The site on this Streptococcus protein tyrosine phosphatase poses a problem of mixed chemistry. Phenylalanines, leucines and other nonpolar side chains lie across helices and loops, among polar and charged groups that are costly to strip of water. A binder, here a nanobody (VHH) of 118 residues, has to accommodate both kinds of surface.

Target sequence: MNNLTLLKEYNFRDLGNHLTQTGQKIKPKTLFRSSKLFGISKIDVDLLQSYGITKVIDFRSANEIKKAPDPDIKNIKNIVIPIFYNDDSELTEFPIEFFNKSDAGFQHMIKTYDQMINQKQSKLGYKKFFRLLLSHPKDESLLFHCSMGKDRTGIASLFLLYILGVDMNDIFHDYLLSNKYLINVRKENIEYVNNHSGNVILMHNLLSLSSAKEEYINRVLNVLDKEYGGILRYINTELGISSQEIEELKDRYLF

Starting nanobody: QVKLEESGGGLVQAGGSLRLSCAASGRTLIIYAVGWFRQTPGKERELVAAIDSSNGRTHYADSVKGRFTISRDNAKSTVYLQMNSLKPEDTAVYYCAALSLDLASLYWGPGTQVTVSS

Folding the sequences together gives this model.
Amino acid sequence: MNNLTLLKEYNFRDLGNHLTQTGQKIKPKTLFRSSKLFGISKIDVDLLQSYGITKVIDFRSANEIKKAPDPDIKNIKNIVIPIFYNDDSELTEFPIEFFNKSDAGFQHMIKTYDQMINQKQSKLGYKKFFRLLLSHPKDESLLFHCSMGKDRTGIASLFLLYILGVDMNDIFHDYLLSNKYLINVRKENIEYVNNHSGNVILMHNLLSLSSAKEEYINRVLNVLDKEYGGILRYINTELGISSQEIEELKDRYLF
Amino acid sequence: QVKLEESGGGLVQAGGSLRLSCAASGRTLIIYAVGWFRQTPGKERELVAAIDSSNGRTHYADSVKGRFTISRDNAKSTVYLQMNSLKPEDTAVYYCAALSLDLASLYWGPGTQVTVSS
Repeated sequence: MNNLTLLKEYNFRDLGNHLTQTGQKIKPKTLFRSSKLFGISKIDVDLLQSYGITKVIDFRSANEIKKAPDPDIKNIKNIVIPIFYNDDSELTEFPIEFFNKSDAGFQHMIKTYDQMINQKQSKLGYKKFFRLLLSHPKDESLLFHCSMGKDRTGIASLFLLYILGVDMNDIFHDYLLSNKYLINVRKENIEYVNNHSGNVILMHNLLSLSSAKEEYINRVLNVLDKEYGGILRYINTELGISSQEIEELKDRYLF
Repeated sequence: QVKLEESGGGLVQAGGSLRLSCAASGRTLIIYAVGWFRQTPGKERELVAAIDSSNGRTHYADSVKGRFTISRDNAKSTVYLQMNSLKPEDTAVYYCAALSLDLASLYWGPGTQVTVSS
């Protein structure tokens, strides 16, 4: 394959130029999101450095990192902020039902999105993420990621874009962009389903696991509304981000 | 980068036994479950047996219950299918498949032929 392509294979994108509801924009080449960086090329490493990235925030568990570590990159500090514990009963448990129940993948993802909002570890992780954003040098850039850059990273982006004043429809659109950026993973799974070359139930479950779905992000918004009094109240009370700190984030990351 | 390889297939007389092995090699992945599938020409792959990597829970198709046993050896990164009391209807290509939830990916072996003669 061509040696370019952090953008195409790693769900990599710049959050810059999102328009806020007050007419400001997120600074380009400042905040990036992606999948895990395991296996990136030397050219991709050079690209990350050329953007001025000095911190990589890794939302993965210790087990995930051990099995697929990010590369050690000169002048880039890797910071691990796990959103989930290494708990087999919660995150690594594999129900046999993925082989024999067609909605097992969907239900697994719904539970995972509930946990990202409700679990103490997840709240602590997202709180630490914003602490880092508040202290990151203003002239440097930052990349944050999880395994596929879709779910844990997608929820971090939901909070970040909301705090910065981006309209909710645009936040949904950004969340769903993972389907485009992960197309090679999803295409392979779709091909198996369409050709009936494997077990159809298992292939449908893999599509649920590999897709960003409106049902997943809507589940999060519903939990925030019903159980926490709305996303702003959750940000204030559960993530501990004050109104003054919200304004500081806007000052740092908008232009 | 992950490679699965089945072994232990072959020709056996009805009533006989075979033990299939599925060995994983290459890059370490978090493997959440392993399943054995079989396929006869013109049909889709059917699940024969599966084992959950975390708690060892197993599942069997009705057609093989009591005759087949799935097991694992985590130290060897290998999953086994012990097939006893084989019938001509068990003749198929047997595939192992490993599911990795962290990549939302399924890995297949190339398959091994099992032929049960009457």

All structures and binding effects here are computed, and none comes from an experiment. Residues are numbered sequentially along each chain, without an antibody numbering scheme. Each design makes one swap in the incumbent, the best design so far.

## Design 1: Gly35→Leu

Gly35→Leu in CDR1 is predicted to diminish binding relative to the starting design. The glycine only grazes the target's Phe99, and the variant cannot be placed reliably. A leucine may need more room than this position offers.

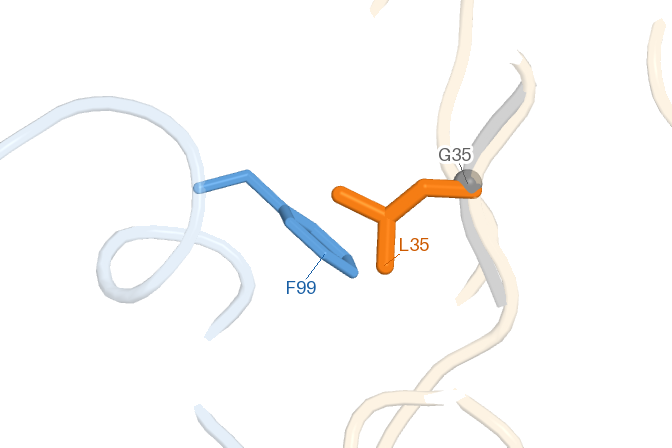
Gly35→Leu laid onto the incumbent's pose near target Phe99, with the old residue in gray, the new in orange and the target's in blue. These views use one predicted model apiece and draw its polar contacts as dashes; the text follows the consensus of the predictions, so the two can differ.

## Design 2: Leu99→Phe

With Leu99→Phe in CDR3, the design ranks lower than the incumbent. The leucine nestles against the target's Phe94, Phe98 and Leu206, while the phenylalanine's contacts remain uncertain. Both side chains are hydrophobic, so the larger, flat ring is the likely difficulty.

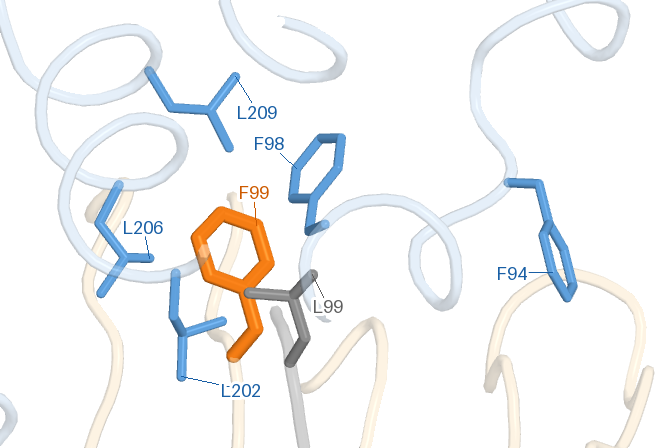
Leu99→Phe among target Phe94, Phe98, Leu202, Leu206 and Leu209.

## Design 3: Leu101→Ser

The CDR3 swap Leu101→Ser scores about level with the incumbent and is not kept. Leucine rests against the target's Phe98 and Leu209; the serine variant yields no dependable pose. Since a small polar residue does about as well, the leucine's packing may be worth little.

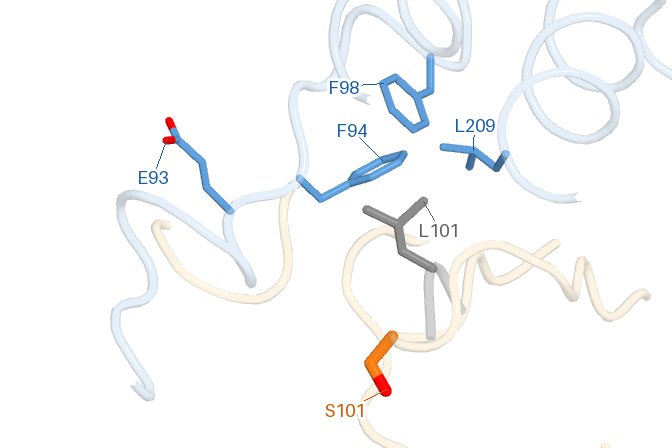
Leu101→Ser overlaid on the incumbent's pose, with target Glu93, Phe94, Phe98 and Leu209.

## Design 4: Val34→Phe

Val34→Phe in CDR1 is expected to reduce affinity. Valine makes only marginal contact with the target's Phe99, and the new complex is too uncertain to interpret. This position usually faces a nanobody's core, where a bulky ring could disturb the support for the loop.

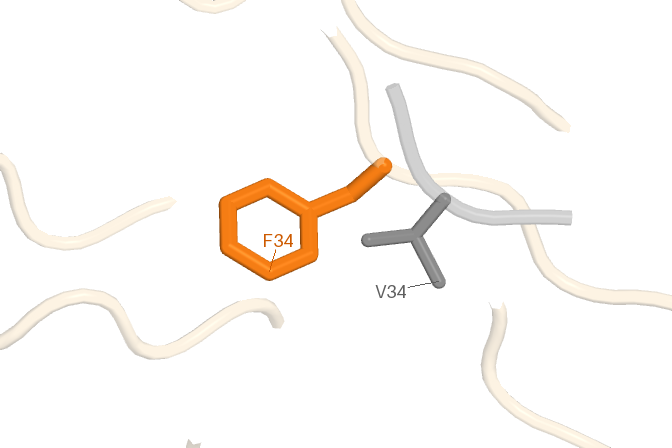
Val34→Phe, with no target residue near enough to be drawn.

## Design 5: Asn55→Asp

The nanobody carrying Asn55→Asp in CDR2 is predicted to bind more weakly. The neutral asparagine just brushes the target's Glu93. Aspartate has nearly the same shape but a negative charge, so repulsion is plausible, though there is no reliable pose to confirm it.

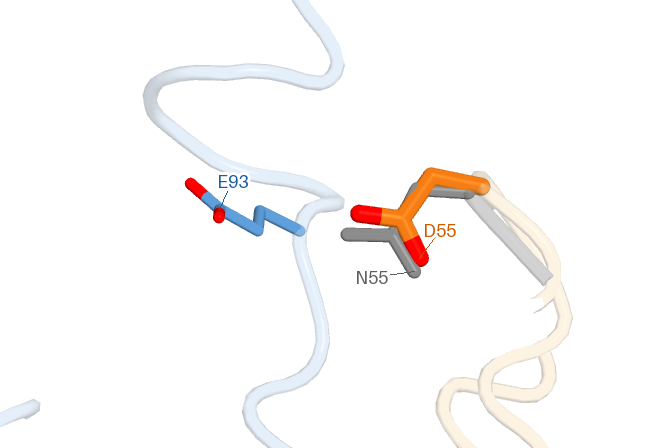
Asn55→Asp superimposed on the incumbent's pose beside target Glu93.

## Design 6: Val34→Ile

Val34→Ile in CDR1 scores below the incumbent. It adds a single carbon to a residue that scarcely reaches the target's Phe99, and the variant's placement is unresolved. Contacts do not explain the loss, but together with the phenylalanine result it suggests little tolerance for extra volume.

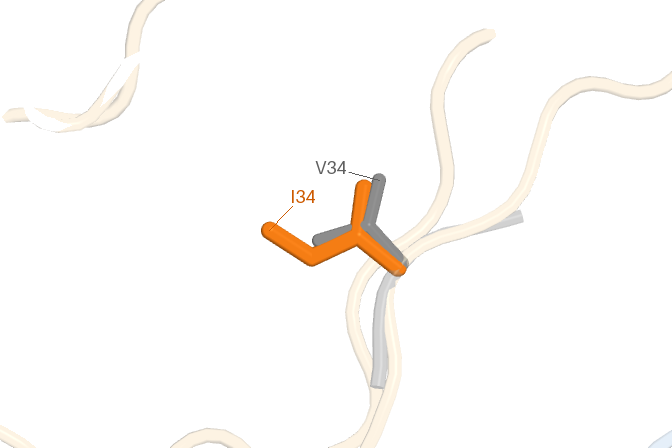
Val34→Ile laid onto the incumbent's pose, with no target residue within drawing range.

## Design 7: Leu106→Arg

In CDR3, Leu106→Arg is predicted to diminish binding. Leucine meets the target's helical Leu202 and Leu206, a nonpolar surface with little to offer a charge. The arginine's contacts are unknown, but burying its long, charged side chain there would probably be costly.

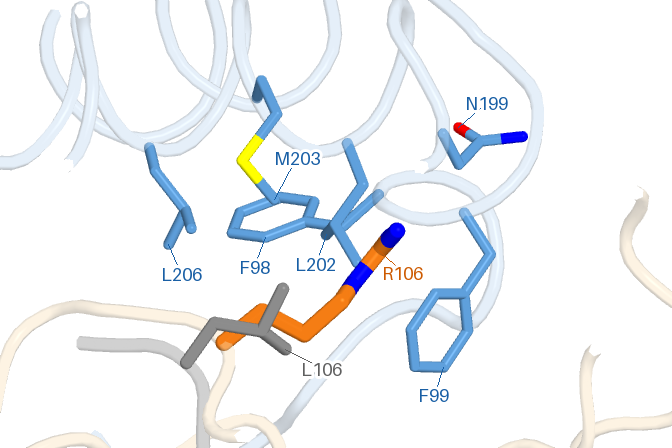
Leu106→Arg overlaid on the incumbent's pose among target Phe98, Phe99, Asn199, Leu202, Met203 and Leu206.

## Design 8: Leu99→Tyr

Reduced affinity is expected from Leu99→Tyr in CDR3. No trustworthy arrangement emerges to replace the leucine's packing with target Phe94, Phe98 and Leu206. As with phenylalanine, the ring may fit poorly, and tyrosine also brings a hydroxyl that needs a partner.

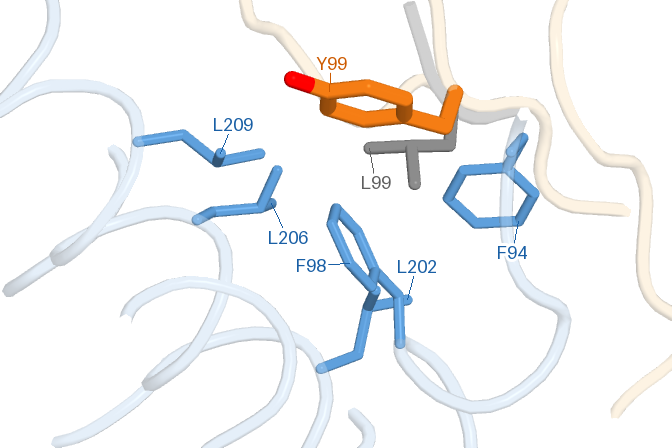
Leu99→Tyr set onto the incumbent's pose, with target Phe94, Phe98, Leu202, Leu206 and Leu209.

## Design 9: Ala33→Leu

Ala33→Leu in CDR1 ranks lower, leaving the starting design as the incumbent. Alanine already lies against the target's Phe99. The variant cannot be positioned with confidence, but a longer side chain could hold the two surfaces apart.

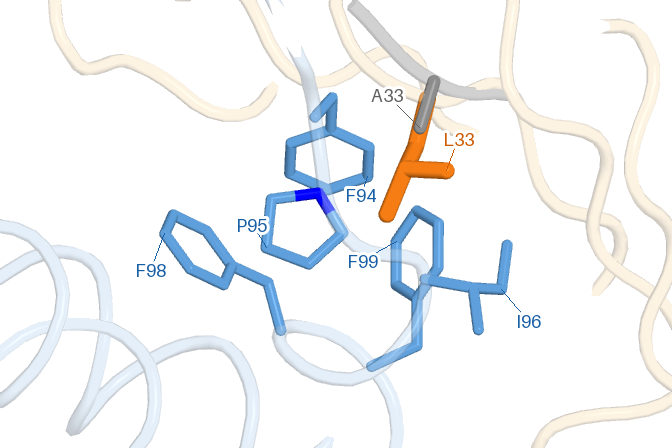
Ala33→Leu laid onto the incumbent's pose near target Phe94, Pro95, Ile96, Phe98 and Phe99.

## Design 10: Leu106→Val

Leu106→Val in CDR3 is predicted to boost binding greatly, and this design becomes the incumbent. Valine touches the target's Leu202 and Leu206, just as leucine does. Elsewhere, binder Leu101 gains contact with target Thr92, and binder Asp102 comes close to the like-charged target Glu64. Binder Arg27 leaves target Phe38, and binder Arg57 loses its salt bridge to target Glu97.

These changes do not obviously add up to so large a gain. One inference is that a shorter side chain, still nonpolar, lets the whole nanobody settle more comfortably.

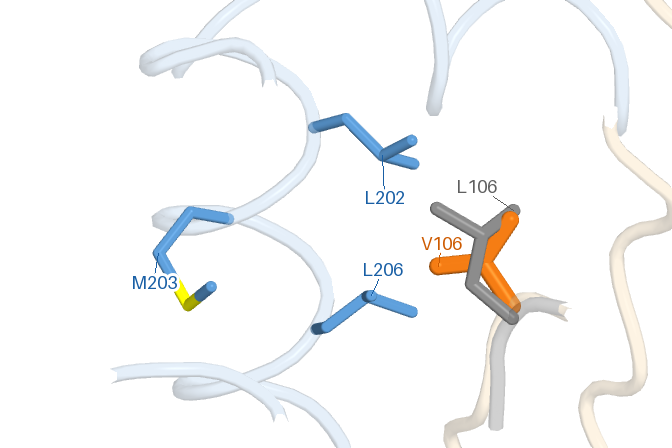
Leu106→Val beside target Leu202, Met203 and Leu206.

## Design 11: Asp102→Tyr

Adding Asp102→Tyr in CDR3 gives a design that scores below the Val106 incumbent. The aspartate sits near the target's Glu64 and has a backbone hydrogen bond to target Ser147. Tyrosine removes the charge conflict but loses that bond and only skims target Lys67 and Asp88, while binder Thr28 parts from target Phe38. The ring seems to gain too little to offset what it disturbs.

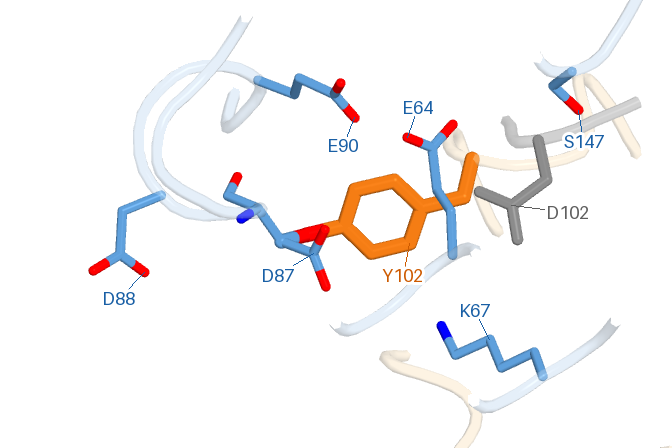
Asp102→Tyr with target Glu64, Lys67, Asp87, Asp88, Glu90 and Ser147.

## Design 12: Ala33→Pro

With Ala33→Pro in CDR1, the nanobody is predicted to bind far more weakly. The incumbent's alanine fits against target Pro95 and Phe99, whereas the proline variant has no well-defined pose. Proline adds bulk, restricts the backbone and removes an amide hydrogen, any of which could upset this close approach.

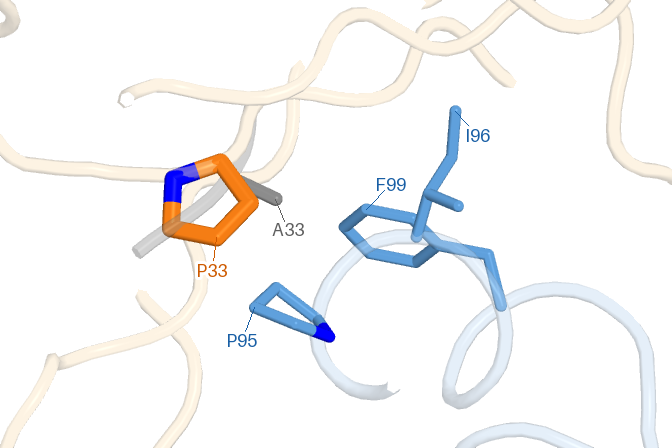
Ala33→Pro next to target Pro95, Ile96 and Phe99.

## Design 13: Leu99→Asp

Leu99→Asp in CDR3 is expected to reduce affinity sharply. In the current incumbent, the leucine lies against the target's Pro95, Phe98 and Phe99. Although the variant's geometry is uncertain, aspartate would presumably give up that packing and put a charge in nonpolar surroundings.

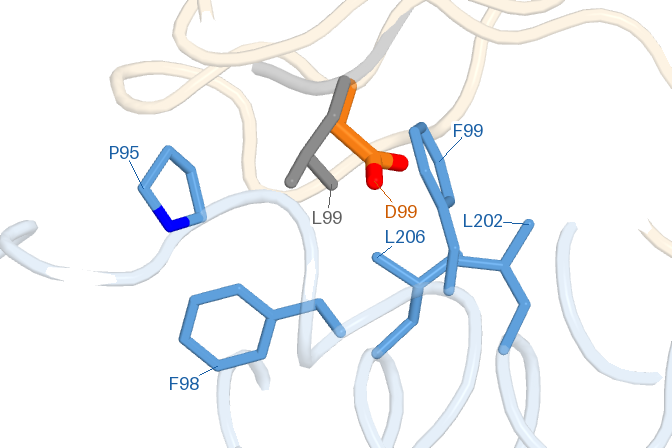
Leu99→Asp overlaid on the incumbent's pose among target Pro95, Phe98, Phe99, Leu202 and Leu206.

## Design 14: Leu101→Ile

Leu101→Ile in CDR3 is expected to enhance affinity and is carried forward. Leucine touches target Thr92 and Phe98; isoleucine keeps both and also reaches Pro95, His108 and Leu209. Moving the branch nearer the backbone appears to suit this surface. The broader packing may outweigh the losses elsewhere: the contacts of binder Thr28 and Ile30 with target Phe38 and Glu64, respectively, and the backbone hydrogen bond from binder Asp102 to target Ser147.

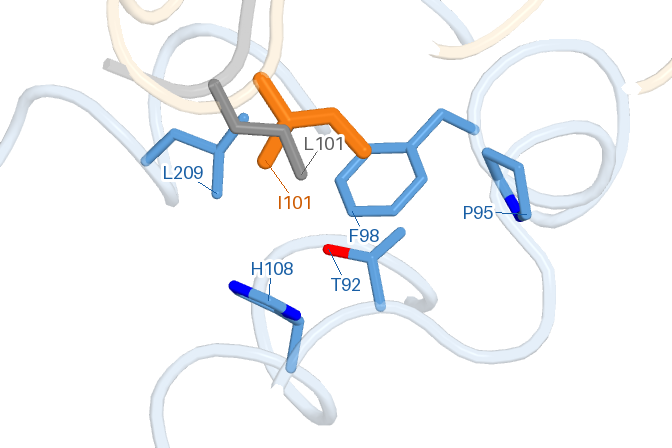
Leu101→Ile among target Thr92, Pro95, Phe98, His108 and Leu209.

## The final design

The best design overall carries Leu106→Val and Leu101→Ile. It ranks far higher than the start, and its interface is predicted with confidence.

Final nanobody: QVKLEESGGGLVQAGGSLRLSCAASGRTLIIYAVGWFRQTPGKERELVAAIDSSNGRTHYADSVKGRFTISRDNAKSTVYLQMNSLKPEDTAVYYCAALSIDLASVYWGPGTQVTVSS

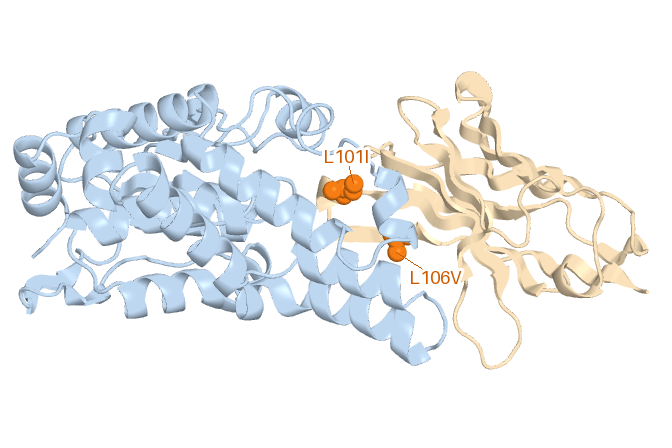
The whole final complex, with the target in pale blue, the binder in pale orange and the changed side chains, Ile101 and Val106, as orange spheres.

## What this target wants

The predictions favor a binder that covers the target's nonpolar helical surfaces with compact aliphatic side chains. Binder Ala33, Ala50, Leu99 and Ile101 together cover target Pro95, Ile96, Phe98 and Phe99, while binder Ala104, Val106 and Trp108 cover target Tyr192, Leu202, Leu206 and Leu209. The framework also takes part, though no swap tests it: binder Phe37 and Leu47 meet target Phe99, and binder Gln39, Glu44 and Arg45 hydrogen-bond to the target backbone along His196 to Val200.

Among the residues tried, the predictions prefer the β-branched valine at binder position 106 and isoleucine at 101, with leucine at 99 and the small Ala33, Val34 and Gly35 left in place. They disfavor extra bulk at 33 to 35, aromatic rings at 99, tyrosine at 102, arginine at 106 and an acid at 55 near the target's Glu93. The largest predicted penalties fall on proline at 33 and aspartate at 99.